# Editing a minibinder against a Pseudomonas tail fiber protein

The target is the putative tail fiber protein gp53-like C-terminal domain-containing protein from Pseudomonas.

Target sequence: MSRADTLAANDKAVQDFVLNGEISAAEMVAGEAQGSKWLSLRRLRLGFSVSMARNGYLIFPSWLGSLILQWGRVATPTGDIEYSVSFPIAFKAELFNLQVAYGYDQARPNDGIVAQIAATTLQGFMANRNDIGSIVSVPTAYINYFAIGR

Starting binder: QKTASEVNEEFWEELQELVAEVEEILKEMEENEDDDEIEEEYVAKLKKIFQKFVKVVQDFQKKLAKAN

Here is the predicted structure of the unmutated complex.
Amino acid sequence: MSRADTLAANDKAVQDFVLNGEISAAEMVAGEAQGSKWLSLRRLRLGFSVSMARNGYLIFPSWLGSLILQWGRVATPTGDIEYSVSFPIAFKAELFNLQVAYGYDQARPNDGIVAQIAATTLQGFMANRNDIGSIVSVPTAYINYFAIGR
Amino acid sequence: QKTASEVNEEFWEELQELVAEVEEILKEMEENEDDDEIEEEYVAKLKKIFQKFVKVVQDFQKKLAKAN
């Protein structure tokens, strides 16, 4: 075998590896591959992230639209004040939707809390707590939220 | 007819179930990382879960609009 034949064989082996190997992380993120790359389970998992917690999140990879879901339950401050709630992680590009709901530590049929969202950011939101009714003591309450974005 | 609070609670429960399912799928994929014959099965599973999330969110928005 000539030196030229050996170099050509080596070049083909390298080219076959580049074109027919496992899809790279960069190719997976871009959604494009050079040649006939194979998918692997590790590449399919790339970009997923889950925190299964009371204040948690789920991140979908770019090949599924880069969607981010976040949720939480946070104790409110006492009194009629504005306060901030931080998401577990920051959204990267856009907050599509934010839903909130107040709850009490126990049933309170003659009292209520009105939720008002004052502002939103990629990192969280500002909320107001307004207690309704005659209350001798300020009740313990929580704000629950769901946020969807990317 | 459901209240907005009831719609919100149902959505939360559905969301938690889907997130748990995603976590199980991802754990399964990590455990089987060396199997190169099942990748199409997991692509289908992950796409199906993504479609479920889209539907759950769309149904939630529709039900919430009716409750208001």

All structures here are predicted and all outcomes come from comparing those predictions, so nothing has been measured.

## 1. What happens with phenylalanine in place of the binder's Leu15 and methionine in place of its Phe50?

Result: Predicted affinity is about level with the reference, the best design so far, which remains the starting binder. In the first helix, Phe15 keeps leucine's contacts with target Trp71 and Phe146 and adds Leu69. In the second, Met50 covers target Phe60, Leu64 and Leu67 as phenylalanine did. These hydrophobic patches seem to accept either set of nonpolar side chains.

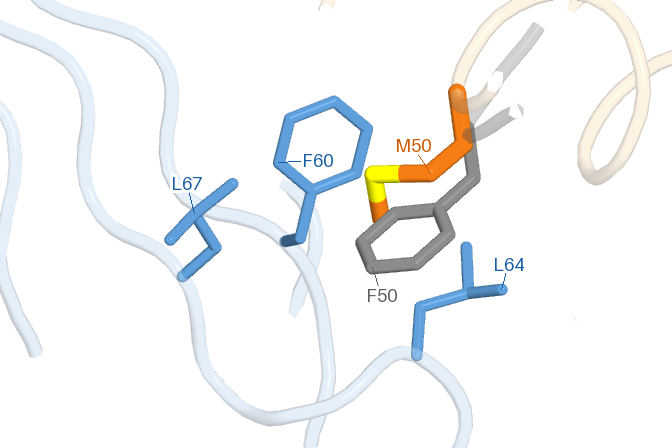
Methionine in place of binder Phe50 beside target Phe60, Leu64 and Leu67, with the old side chain gray, the new one orange and target residues blue. The close-ups each come from a single predicted structure, whose polar contacts are dashed; some don't hold up in repeat predictions, and the text doesn't count them.

## 2. What about asparagine in place of Asp35 and proline in place of Phe53?

Result: The design performs much like the reference in silico, and neither edit is kept. Loop position 35 only grazes target Leu41 either way. Pro53 retains target Leu69 but gives up Leu58 and Phe60. Since proline also tends to disrupt helices, the contacts do not explain the even outcome.

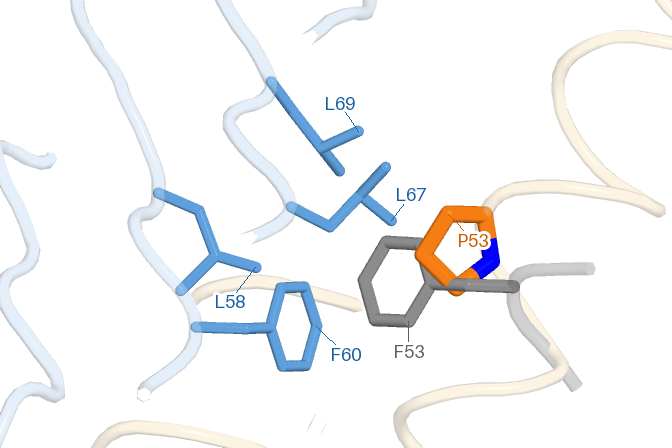
Proline in place of binder Phe53, with target Leu58, Phe60, Leu67 and Leu69.

## 3. How does the binder fare with aspartate in place of Glu33 and threonine in place of Val57?

Result: This is a predicted gain, and the design becomes the reference. Asp33 preserves the loop's salt bridge to target Arg45 with a shorter side chain. Val57 only skimmed target Ile148, whereas Thr57 rests against Phe146, and binder Glu39 now meets target Ser40. The added contacts may help, but neither edit can be credited alone.

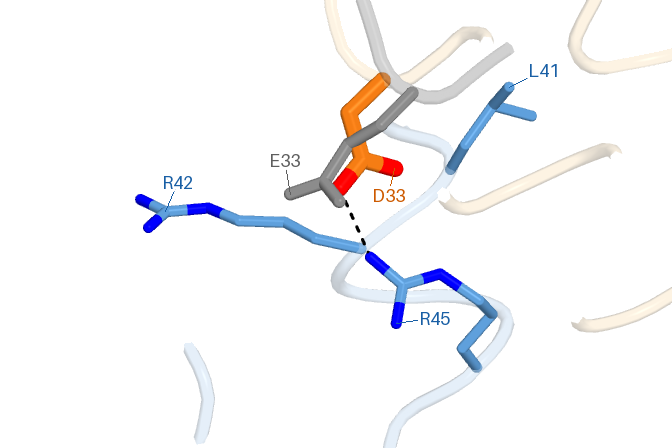
Aspartate in place of binder Glu33, with target Leu41, Arg42 and Arg45.

## 4. What follows from histidine in place of Ser5 and leucine in place of Tyr42?

Result: Predicted affinity falls sharply, and both edits are dropped. Ser5 had no consistent partner, while Tyr42, in the second helix, lay against target Leu41. Losing that broad ring could matter, but the edited binder cannot be placed reliably, so the cause stays open.

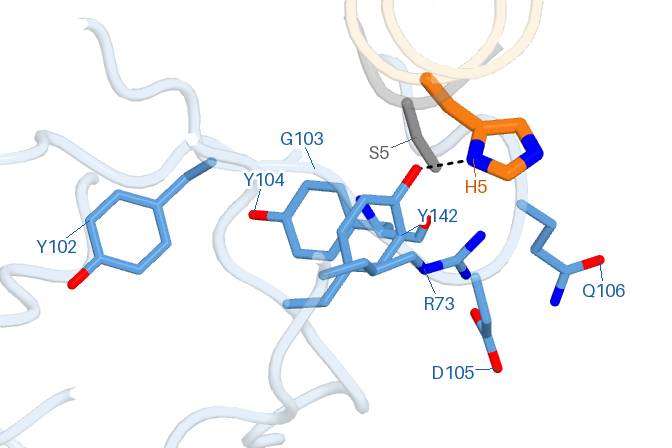
Histidine in place of binder Ser5, with target residues including Tyr102, Gly103 and Tyr104.

## 5. What do glutamine in place of Met29 and leucine in place of Phe53 do?

Result: The design is far inferior by the score, with no dependable binding position, and is set aside. Met29 lay against target Leu41, Leu44 and Arg45, and Phe53 against Leu58, Phe60 and Leu69. Because the design with proline at 53 held level, suspicion leans toward the polar glutamine at 29.

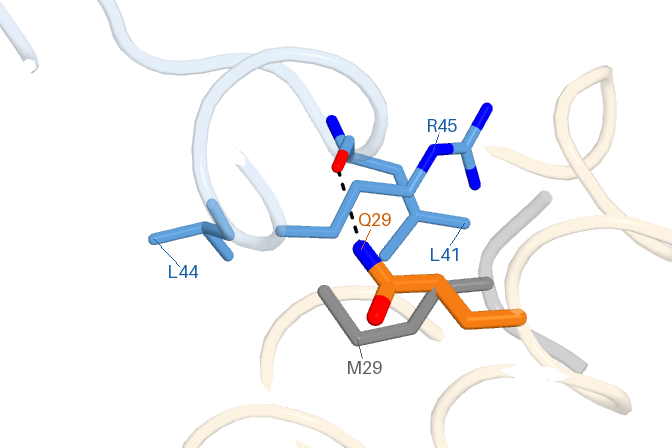
Glutamine in place of binder Met29, with target Leu41, Leu44 and Arg45.

## 6. What is the effect of valine in place of Asp33?

Result: The design underperforms in silico, so Asp33 stays. Uncharged valine cannot form the salt bridge to target Arg45 and only brushes Leu41 and Arg42. Elsewhere, binder Leu26 gains a backbone hydrogen bond to Arg45, Leu15 gains target Phe146, and Val22 trades target Phe48 for Leu58. These shifts apparently fail to make up for the lost charge pair.

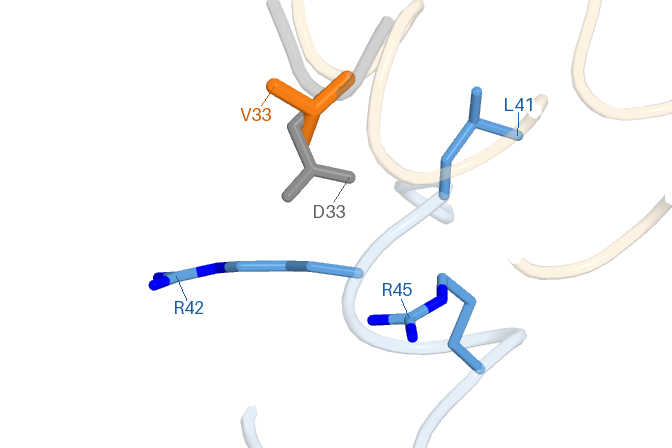
Valine in place of binder Asp33, with target Leu41, Arg42 and Arg45.

## 7. And valine in place of Met29?

Result: This single edit brings a large predicted loss and is discarded. The model no longer settles on a trustworthy complex. Methionine's long, flexible, nonpolar chain reached target Leu41, Leu44 and Arg45 from the end of the first helix. Valine is probably too short, and the glutamine of design 5 may have been too polar.

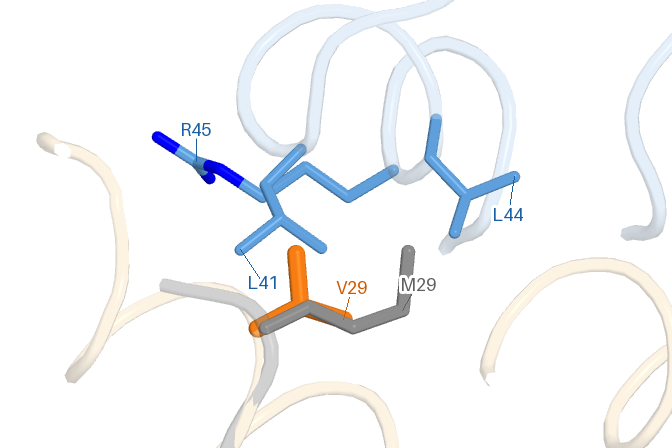
Valine in place of binder Met29, with target Leu41, Leu44 and Arg45.

## 8. What comes of glutamine in place of Ser5 and leucine in place of Val54?

Result: The design is expected to be a stronger binder and takes over as the reference. Neither old residue had a steady contact, but the longer Gln5 reaches target Gly103, and Leu54 lightly touches Leu67. Other contacts come and go, including the loss of binder Glu9's salt bridge to target Arg54. Extra reach may help, though the two edits are not separated.

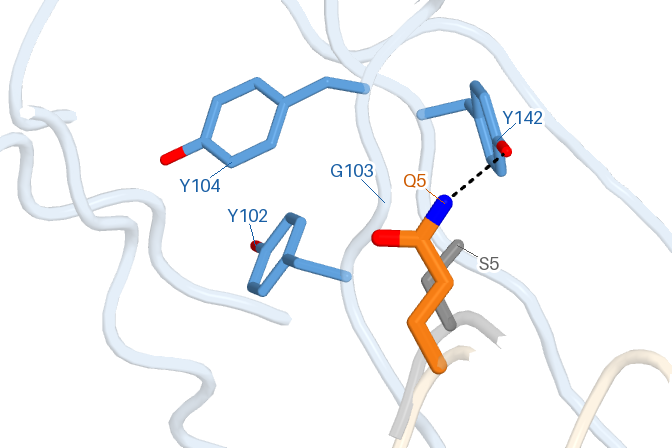
Glutamine in place of binder Ser5, with target Tyr102, Gly103, Tyr104 and Tyr142.

## 9. What does lysine in place of Val43 do?

Result: Predicted affinity rises, and Lys43 is carried forward. From the second helix, valine reached only target Leu44, while lysine also lies along Leu39 and Trp63. Its long hydrocarbon stem can cover nonpolar surface while the charged tip stays in water. That probably explains the gain, although contacts also shift around target Met52, Leu58 and Phe146.

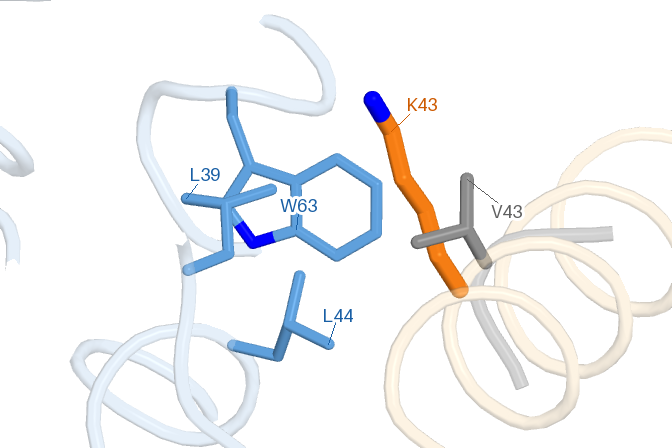
Lysine in place of binder Val43, with target Leu39, Leu44 and Trp63.

## 10. What about isoleucine in place of Trp12, methionine in place of Gln16, lysine in place of Phe50 and asparagine in place of Phe60?

Result: The design outperforms the reference in silico and replaces it. Ile12 gives up tryptophan's contacts with target Met52 and Arg54 and only skims Trp71, but Met16 keeps glutamine's contact with Met52 and adds Trp71.

Lys50 still covers target Phe60, Leu64 and Leu67, and also donates a hydrogen bond to the Leu64 backbone. Binder Asn60 trades contact with target Phe146 for a hydrogen bond to Gln99, which the backbone of binder Thr57 also engages. The new polar bonds may outweigh those lost with target Arg73 and Asn97, but no edit is tested alone.

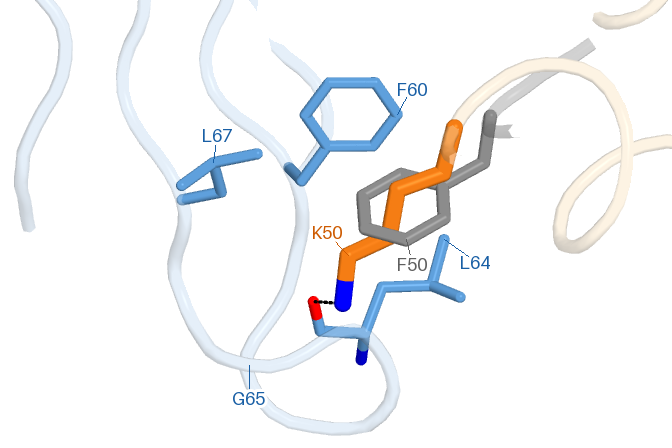
Lysine in place of binder Phe50, with target Phe60, Leu64, Gly65 and Leu67.

## 11. How do arginine in place of Lys43 and tyrosine in place of Lys47 compare?

Result: Predicted affinity hardly moves, and the reference stands. Arg43 meets the same target Leu39, Leu44 and Trp63, consistent with a preference for a long stem there. Position 47 exchanges target Trp63 for Leu64, and binder Glu39 loses target Ser40.

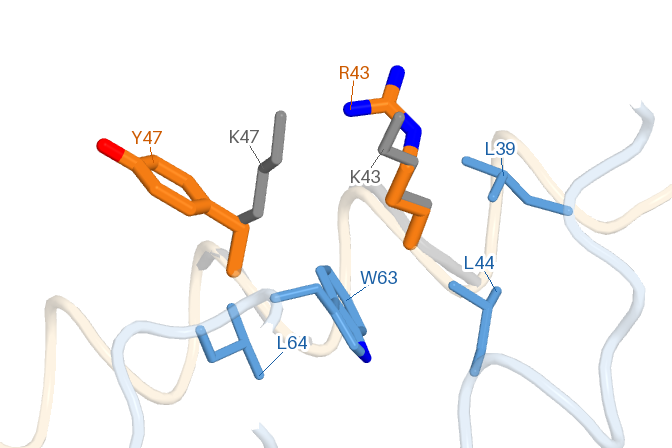
Arginine in place of binder Lys43 and tyrosine in place of Lys47, with target Leu39, Leu44, Trp63 and Leu64.

## 12. What happens with isoleucine in place of Leu15 and tryptophan in place of Phe53?

Result: The design is expected to be a weaker binder and is not adopted. Ile15 keeps target Trp71 and Phe146. Trp53 retains target Leu58, Phe60 and Leu69 and spreads onto Trp71 and Phe146, while binder Val22 loses target Phe48. Wider contact does not explain a loss. The larger ring may crowd the interface, or branched isoleucine may suit the helix less well.

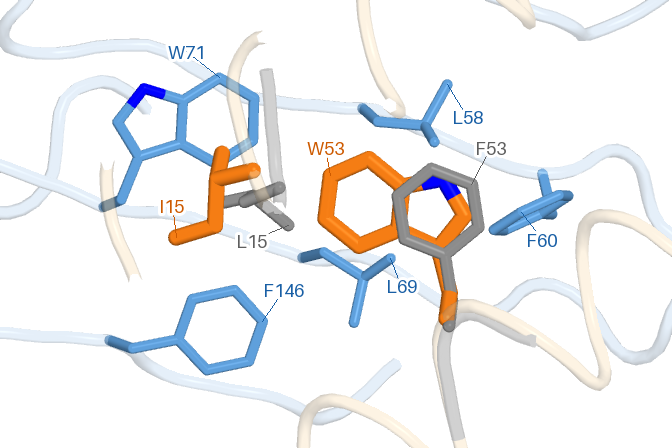
Tryptophan in place of binder Phe53 and isoleucine in place of Leu15, with target Leu58, Phe60, Leu69, Trp71 and Phe146.

## 13. What of valine in place of Met16, tyrosine in place of both Asp33 and Lys50, and isoleucine in place of Leu54?

Result: The combination is inferior by the score, leaving the reference unchanged. Val16 keeps target Met52 but loses Trp71. Tyr33 lies against target Leu41, Arg42 and Arg45 without a salt bridge, though binder Glu30 forms one with Arg45. Tyr50 keeps its hydrophobic partners but lacks the bond to the target's Leu64 backbone, and Ile54 stays marginal. Binder Thr57 also loses its bond to target Gln99. Any of these losses could contribute.

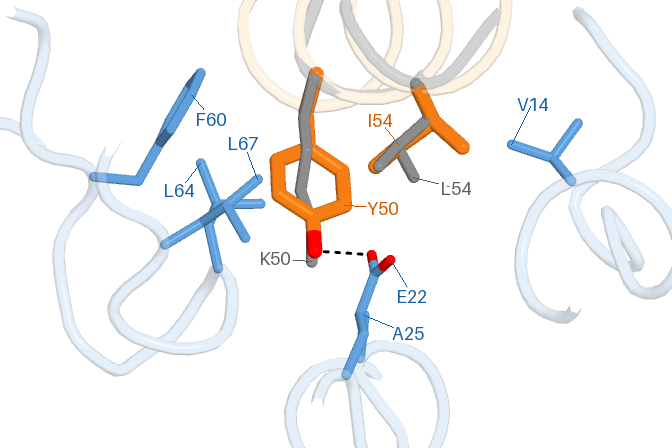
Tyrosine in place of binder Lys50 and isoleucine in place of Leu54, with the old binder laid onto the new pose near target Phe60, Leu64 and Leu67.

## 14. What do tyrosine in place of Phe11 and glutamine in place of Leu26 bring?

Result: The pair underperforms by a wide margin in silico and is dropped. Position 11 moves from target Phe146 to Gln99. Nearby, binder Gln5 loses Gly103 and a hydrogen bond to the target's Tyr104 backbone, and binder Asn8 loses its bond to target Asn144. Gln26 still meets target Arg45 and Phe48, but puts a polar amide where leucine offered hydrocarbon. Either edit could be responsible.

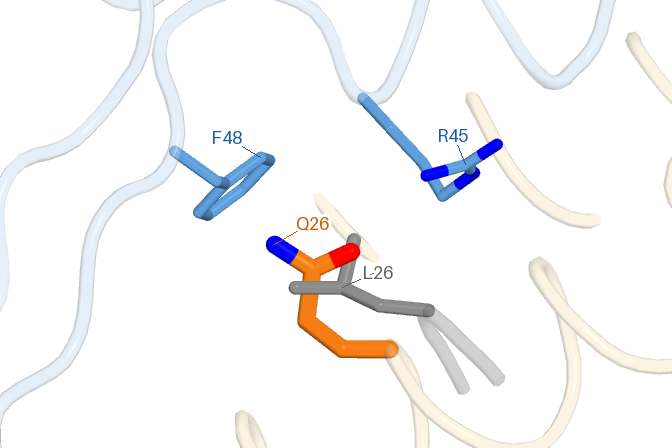
Glutamine in place of binder Leu26, with target Arg45 and Phe48.

## 15. What follows from alanine in place of Gln5, tryptophan in place of Phe11, tyrosine in place of Glu23 and asparagine in place of Asp33?

Result: Predicted affinity drops steeply, and none of these edits is kept. Ala5 loses target Gly103 and Tyr104, and Trp11 leaves Phe146 for Asn97 and Gln99. Tyr23 adds target Met52 to Val50. Asn33 replaces the salt bridge with hydrogen bonds to target Arg45 and the Arg42 backbone. Binder Asn8 again loses target Asn144, and Leu15 loses Trp71, suggesting a displaced first helix without singling out an edit.

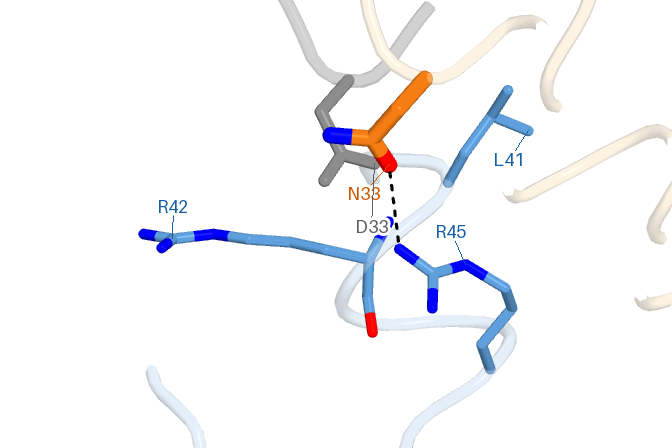
Asparagine in place of binder Asp33, with target Leu41, Arg42 and Arg45.

## 16. How does the binder fare with methionine in place of Glu23 and aspartate in place of Leu26?

Result: There is a large predicted loss, so the reference is retained. Glu23 lay against target Val50, and Leu26 against Arg45 and Phe48, but the new complex is too uncertain to assign contacts. A charge beside Phe48's ring is a plausible cost, in line with design 14, although neither design isolates position 26.

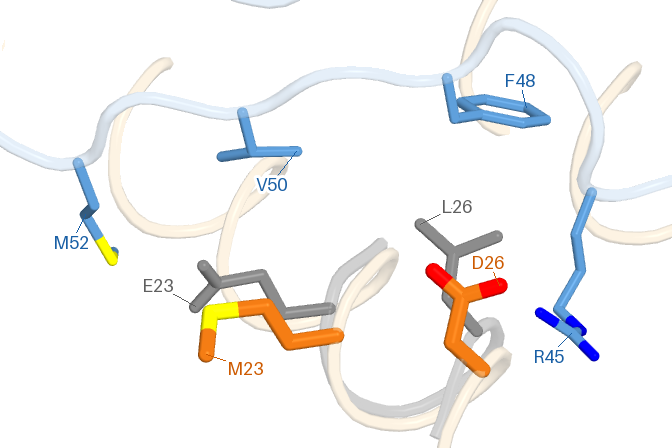
Aspartate in place of binder Leu26 and methionine in place of Glu23, laid onto the earlier design's pose beside target Arg45, Phe48, Val50 and Met52.

## What does this target want from a binder?

Design 10 is the best overall, combining its own edits with those of designs 3, 8 and 9. It has a confidently modelled interface and is predicted to bind far more strongly than the starting binder.

Final binder: QKTAQEVNEEFIEELMELVAEVEEILKEMEENDDDDEIEEEYKAKLKKIKQKFLKVTQDNQKKLAKAN

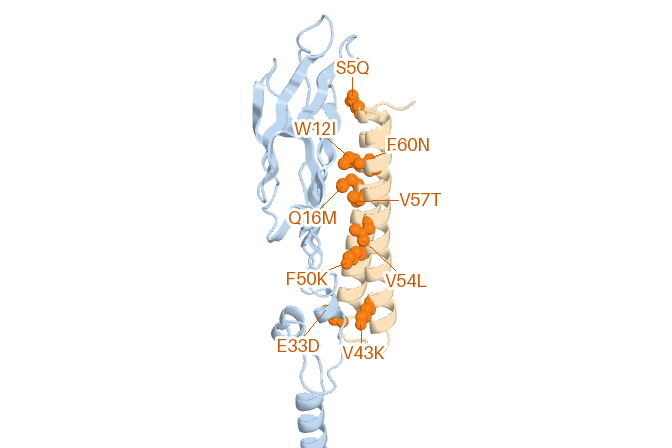
The whole final complex, with the target pale blue, the binder pale orange and side chains that differ from the start as orange spheres.

The predictions favor two helices covering the target's hydrophobic surface. On the first, binder Phe11, Leu15, Met16, Val19, Val22 and Leu26 span target Phe146, Trp71, Met52, Leu58 and Phe48. On the second, binder Tyr42, Leu46 and Phe53 meet target Leu41, Trp63, Phe60 and Leu69. Single edits give the clearest guidance on binder side chains: long, nonpolar methionine at 29, an acid at 33 facing target Arg45, and a long stem at 43.

Edits made in groups suggest, less firmly, that polar partners help at the margins: binder Gln5 for the target's Tyr104 backbone, Lys50 for its Leu64 backbone and Asn60 for its Gln99.

The predictions argue against shortening binder Met29 or removing the charge at 33, and more tentatively against polar residues at 26 or 29 and larger rings at 11 or 53.